Side-chain requirements of a minibinder against a VRR-NUC domain protein

The target is a VRR-NUC domain-containing protein from Anaerotruncus.

Target sequence: MPIPTESEEQQQLFLWAQWMEGQHPELALLHHIPNEGKRSKATGGRLVAEGLRKGVPDICLPVPNAIYHGLYIELKRINGRASEDQKRWISALNNQGYRAAICFGWDEAAKVIMSYLNIKGGPHHVEE

Starting binder sequence: MLTREERILIRRAENIEFKKKALEVFKQRSRDPELIRFLEENLRNAIARYKRRLERYRAAKAQ

This is the structural model for those sequences.
């Protein structure tokens, strides 16, 4: 089997999220941030002027839990690599109280999302 | 015109067919066998719940 592309991994993740909405309706808020793509120079310049930022993670779940304000995921194919801009964004988001992670493959990302959604209550949460 | 119960049964059957198709894709694309086992159990439970609900509906309709 060929190694899946980033796009194929992302499609699998959102297929999984659709399945899991029955248990976790908040997954309806999971969405793709389209910061990458082939563009004309004029369109690219306009988007930067409109606030497009290089390296912003691909995926956001804007659902707070007991610890974090929300979740960001940079999804990579198995043999992929995060850029320096992506690493800087991940670090900055974590410093601002978000959970931000680089995940290799849709199944690793799915486990991070499930772990995130299982953080319940505040500091007095009873461990199960 | 479909009753509320009939609409629920149709939606559940459609969801089961979705999950069957999705599971085949996940089995080809997953590197985590525990994740696949969880999804398999989730699907089995959905099928069991659907069958029990369908049986109750059929019994009630026969009366």
């Amino acid at each position: 089997m060929p190694i899946p592309t980033e796009s194929e991994e992302q499609q699998q993740l959102f297929l999984w999220a659709q399945w899991m909405e029955g248990q976790h309706p908040e997954l309806a808020l999971l969405h793709h941030i389209p910061n990458e793509g082939k563009r004309s120079k004029a369109t690219g310049g306009r988007l930067v002027a409109e606030g497009l930022r290089k390296g912003v993670p691909d995926i956001c779940l804007p659902v707070p839990n007991a610890i974090y304000h929300g979740l960001y995921i940079e999804l990579k194919r198995i043999n992929g690599r995060a850029s320096e801009d992506q690493k800087r964004w991940i670090s900055a988001l974590n410093n601002q109280g978000y959970r931000a992670a680089i995940c290799f493959g849709w199944d690793e990302a799915a486990k991070v999302i499930m772990s995130y959604l299982n953080i319940k209550g505040g500091p007095h949460h009873v461990e199960e | 015109m479909l009753t509320r119960e009939e609409r629920i049964l149709i939606r559940r059957a459609e969801n089961i067919e979705f999950k069957k198709k999705a599971l085949e894709v996940f089995k080809q694309r997953s590197r985590d066998p525990e994740l696949i086992r969880f999804l398999e159990e989730n699907l089995r439970n959905a099928i069991a719940r659907y069958k029990r609900r369908l049986e109750r509906y059929r019994a009630a309709k026969a009366q």

All structures and effects on binding described here are computed, not measured.

The first mutant, R29Y, is predicted to leave binding essentially unchanged. In the binder's first helix, Arg29 lies against target Gln12 and makes a backbone hydrogen bond with target Trp106. Tyrosine gives up both for a contact with target Pro4, perhaps an even exchange. The starting design remains the reference.

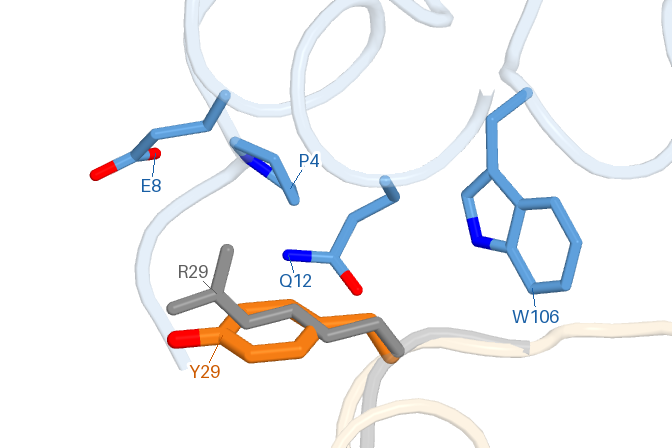
R29Y near target Pro4, Gln12 and Trp106, with the old side chain gray, the new one orange and target residues blue. The close-ups each come from a single predicted structure, whose polar contacts are dashed; some don't hold up in repeat predictions, and the text doesn't count them.

F18V+R29E is predicted to diminish binding sharply. Phe18, also in the first helix, rests on target Leu15, Gln18 and Trp19, whereas the smaller valine makes no lasting contact. Glu29 still touches target Gln12 but lacks the bond to Trp106. Either loss could contribute.

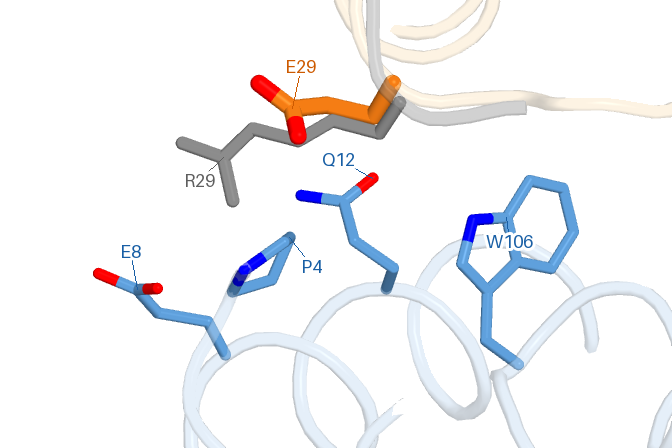
R29E with target Gln12 and Trp106.

N42D, in the second helix, is predicted to be helpful and becomes the reference. Like asparagine, aspartate hydrogen-bonds to target Trp19 and Gln23, although it no longer packs against the tryptophan. A carboxylate may be the better acceptor for the indole NH, but the contacts alone do not explain the gain.

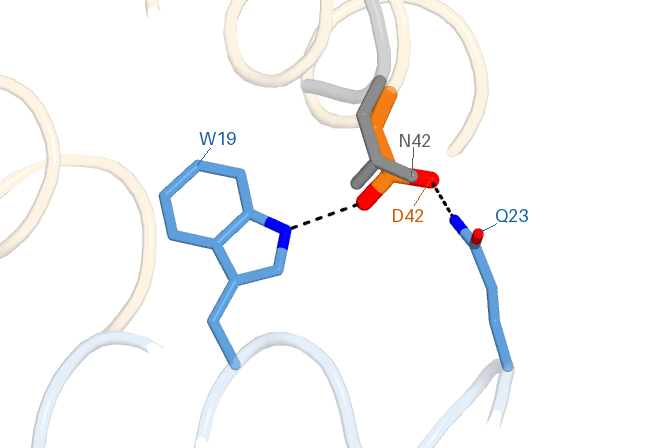
N42D with target Trp19 and Gln23.

For K19Y, the predicted effect is strongly negative. Both lysine and tyrosine lie against target Trp19, but elsewhere binder Arg31 loses its salt bridge to target Glu9. A rigid ring may fit less readily than a flexible chain and shift the binder.

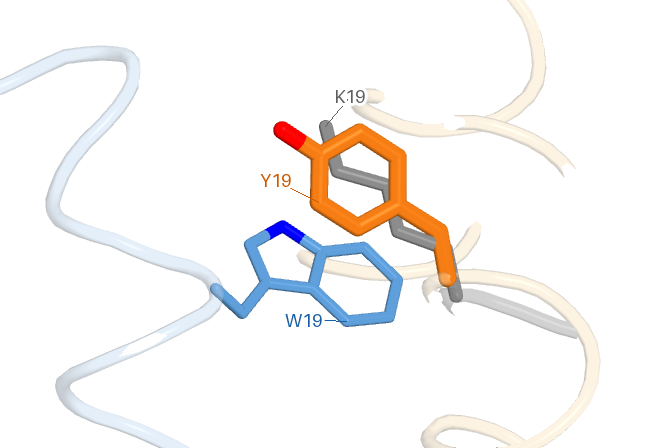
K19Y with target Trp19.

R29S is predicted to boost binding and joins N42D in the reference. Serine keeps the contact with target Gln12 and hydrogen-bonds to both Gln12 and Trp106. Neighboring binder Ser30 now rests on Trp106, while binder Leu39 loses touch with target Trp16. The small hydroxyl side chain probably lets this end of the helix settle closer.

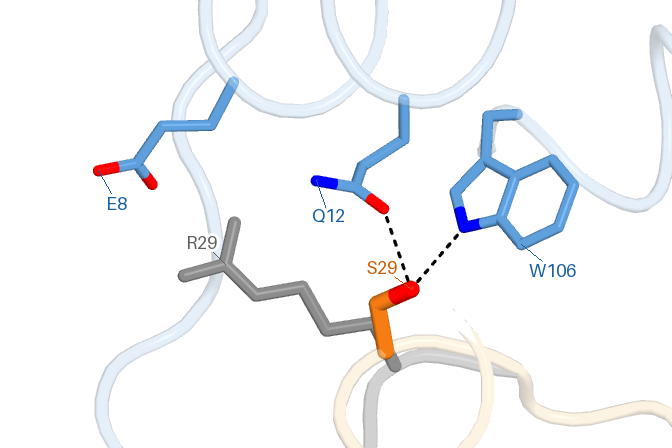
R29S with target Gln12 and Trp106.

F18G is predicted to be harmful. Glycine has no side chain to cover target Leu15, Gln18 and Trp19, and binder Val25 also slips off Leu15. Leu39 regains target Trp16, apparently too little compensation. Glycine's poor helix propensity may add to the cost.

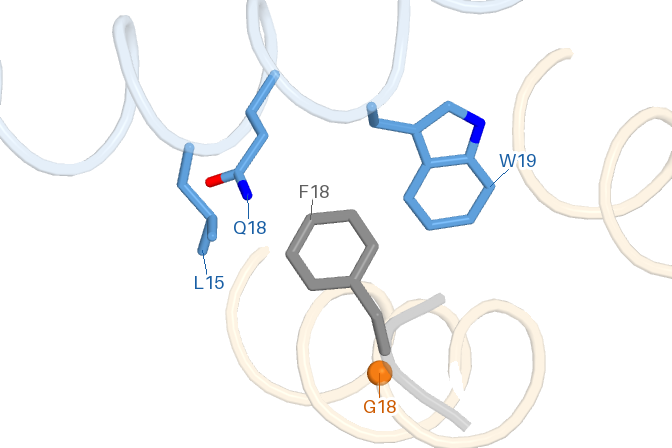
F18G with target Leu15, Gln18 and Trp19.

The predicted effect of S29K is negative. Lysine still leans on target Gln12 but forms neither of the serine's hydrogen bonds, which supports the view that a short polar group suits this site.

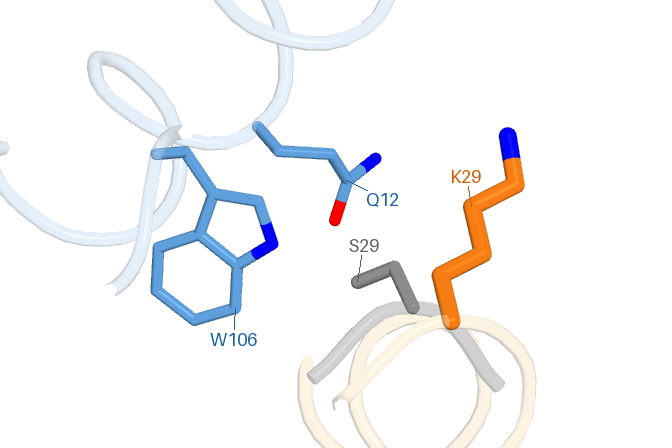
S29K with target Gln12 and Trp106.

K19F+S30K is predicted to be very harmful. Phe19 retains the contact with target Trp19, but Lys30, in the loop between the helices, leaves target Trp106. Ser29 loses its bonds to Gln12 and Trp106, and binder Val25 and Phe26 meet Gln12 instead. The result echoes K19Y, although the disturbed loop could equally be responsible.

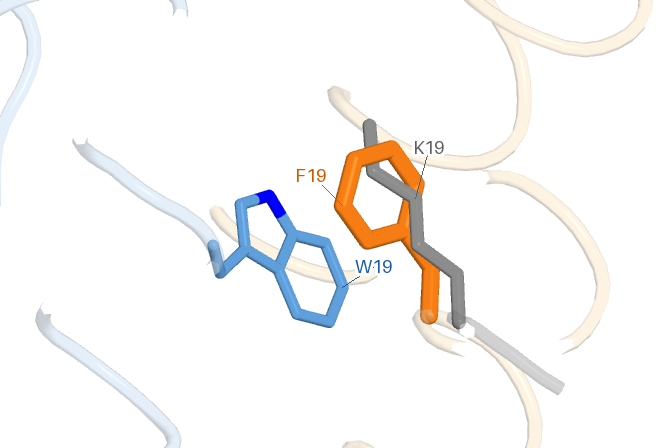
K19F with target Trp19.

F18L is predicted to diminish binding. As with glycine, position 18 loses its hold on target Leu15, Gln18 and Trp19, Val25 leaves Leu15, and Leu39 regains Trp16. Hydrophobic character alone seems insufficient without the reach and flat face of the ring.

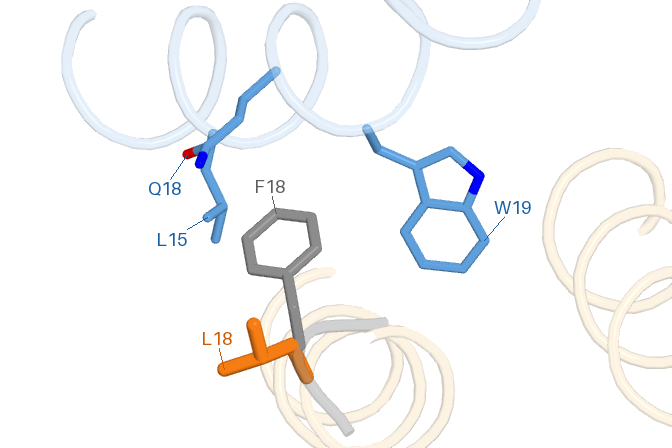
F18L with target Leu15, Gln18 and Trp19.

The double mutant F18Y+L23F has a negative predicted effect. Tyr18 keeps the phenylalanine's partners and adds hydrogen bonds to the target backbone at Leu15 and Trp19. Phe23, further along the helix, touches target Trp19 as leucine does. These contacts offer no clear reason for the decline, and neither mutation can be singled out.

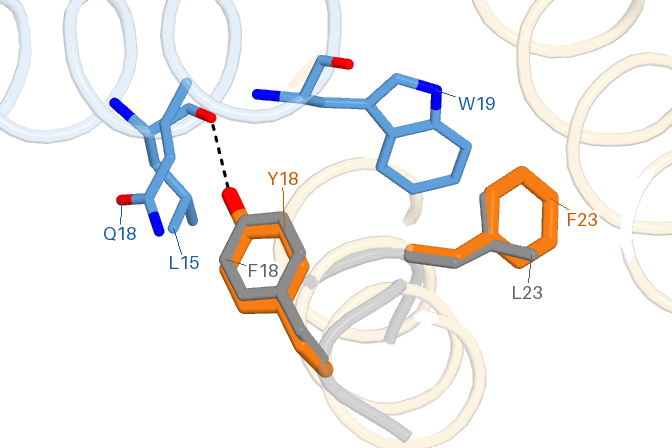
F18Y+L23F with target Leu15, Gln18 and Trp19.

K19Q+F26M is predicted to be harmless, though no improvement, and is not retained. Gln19 lies on target Trp19, as lysine does. Met26 preserves the phenylalanine's contacts with target Trp16, Trp19 and Trp106 but not Leu15, while Leu39 regains Trp16. Flexible, unbranched chains appear tolerable at both positions, at least together.

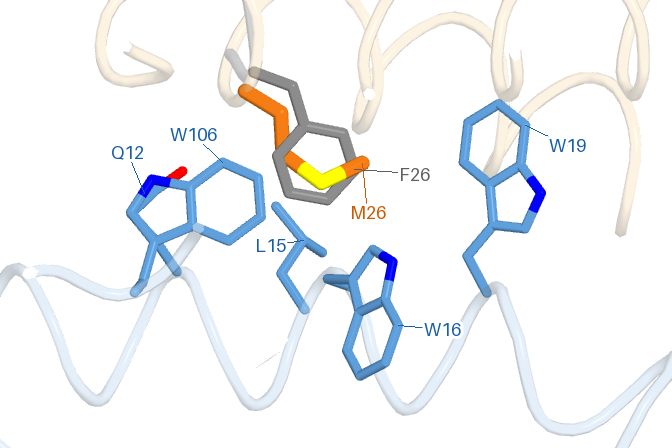
F26M with target Leu15, Trp16, Trp19 and Trp106.

V25Q+F38W is predicted to boost binding, and both mutations enter the reference. Gln25 maintains the valine's contact with target Leu15 and adds a hydrogen bond to Gln12. In the second helix, Phe38 touches only target Met20, whereas tryptophan also reaches Met114, Ile119 and the loop from Gly121 to Pro123, and hydrogen-bonds to the backbone of Lys120 and Gly121. Binder Glu34 gains a salt bridge to target Lys111, and Leu39 returns to Trp16. The larger indole plausibly anchors the target loop, but its share of the benefit cannot be separated from that of Gln25.

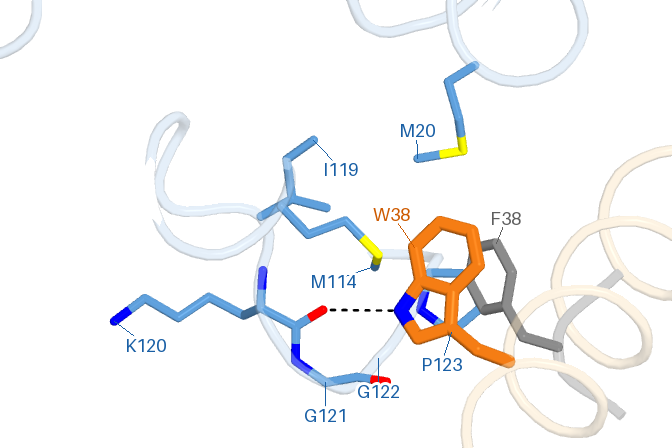
F38W with target Met20, Met114 and the loop from Ile119 to Pro123.

L39F is predicted to diminish binding greatly. Phenylalanine contacts target Trp16 and Trp19 just as leucine does, but Trp38 loses target Met114, Glu34 loses its salt bridge, and Asp32 stops packing against target Asp107. Despite added contacts at binder Ser29 and Asp42, the extra bulk seems to lever the second helix out of position.

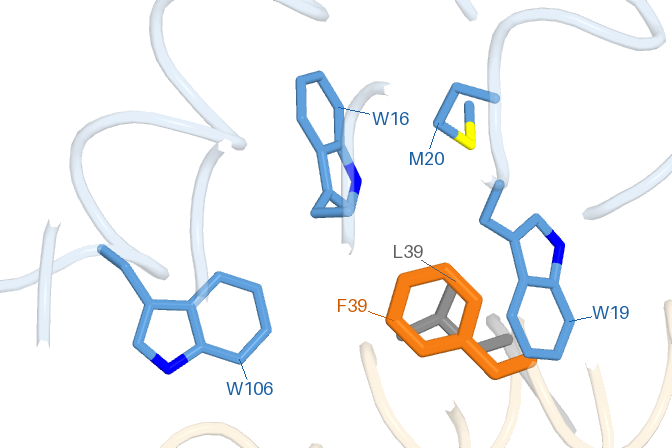
L39F with target Trp16, Trp19, Met20 and Trp106.

E34K has a neutral predicted effect and is not adopted. The charge reversal early in the second helix removes the salt bridge to target Lys111, and the new lysine finds no stable partner. Binder Asp32 shifts its packing from target Asp107 to Lys111, which may make the Glu34 pairing dispensable.

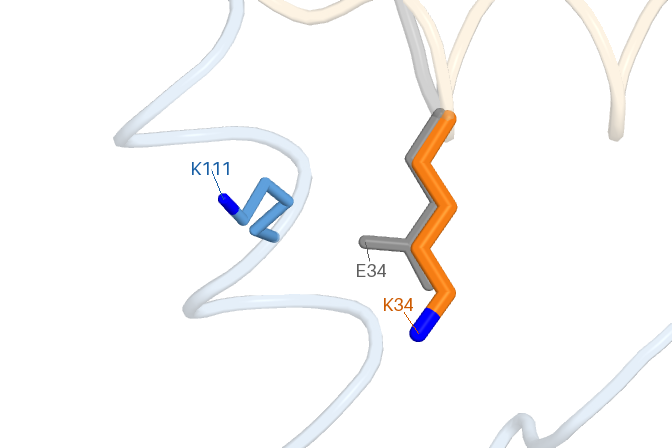
E34K with target Lys111.

L43F is predicted to make little difference, so leucine stays. Both side chains rest on target Trp19, and no other contact changes. This second-helix position presumably has room for a ring but offers it nothing further.

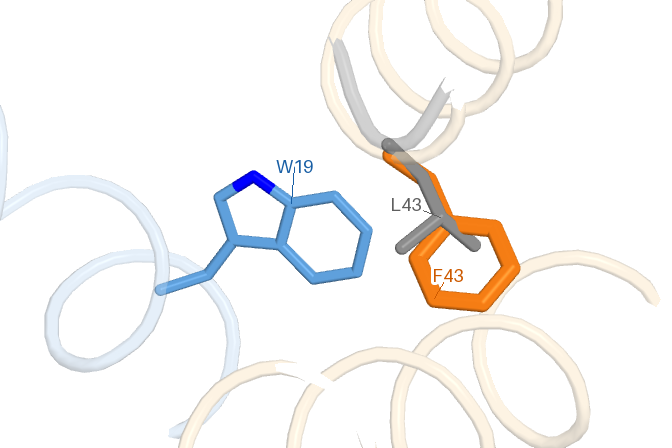
L43F with target Trp19.

For L39K, the predicted effect is severely negative. Lysine keeps target Trp19 but loses Trp16, and it brings a charge to an aromatic surface. Although other contacts form, binder Asp32 and Leu35 stop packing on target Asp107, and the Glu34 salt bridge breaks. Together with L39F, this suggests that the site demands both nonpolar character and moderate size.

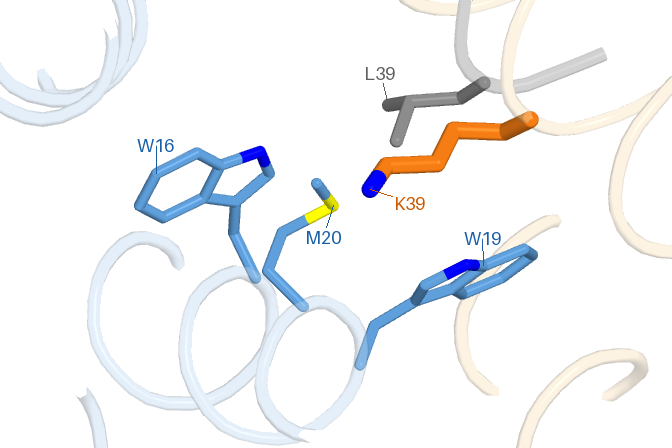
L39K with target Trp16, Trp19 and Met20.

The loop mutation D32S is predicted to be harmless but brings no gain, and the reference is unchanged. Serine keeps the backbone hydrogen bond with target Asp107 and replaces the salt bridge to Lys111 with a hydrogen bond. Binder Arg31 takes over the packing on Asp107, while Glu34 loses its bridge. A neutral polar partner therefore appears adequate for Lys111.

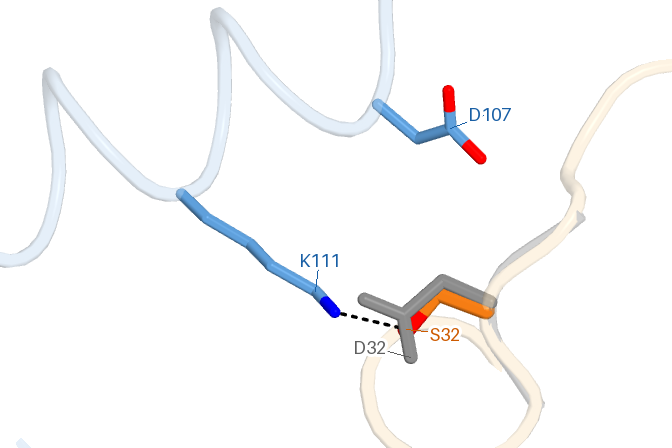
D32S with target Asp107 and Lys111.

The best design overall carries V25Q+R29S+F38W+N42D. It is predicted to bind far better than the starting design, with a confidently modelled interface.

Final binder sequence: MLTREERILIRRAENIEFKKKALEQFKQSSRDPELIRWLEEDLRNAIARYKRRLERYRAAKAQ

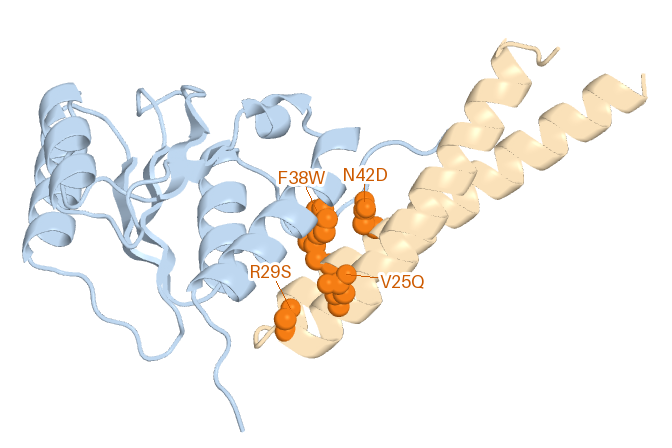
The final complex, with the target pale blue, the binder pale orange and side chains that differ from the start as orange spheres.

The predictions favor a binder that covers the target's hydrophobic patch of Leu15, Trp16, Trp19 and Trp106 with well-fitted side chains. On the binder, this means phenylalanine at 18, leucine at 39, and phenylalanine or possibly methionine at 26, with Ala22, Leu23 and Leu35 completing the surface. Position 19 is best left as a flexible polar chain, while 43 accepts leucine or phenylalanine. Tryptophan at 38, favored in combination with glutamine at 25, extends the interface to target Met114 and the Ile119 to Pro123 loop.

Around this core, the predictions favor serine at 29, bonding to target Gln12 and Trp106, and aspartate at 42, bonding to Trp19. Binder Ser30 and Arg31 engage target Asp107, and Arg31 also pairs with Glu9, although neither residue is varied alone. The individual salt bridges to target Lys111 appear dispensable. The changes to avoid are smaller, nonaromatic residues at 18, a ring at 19, lysine at 29, and either a ring or a positive charge at 39.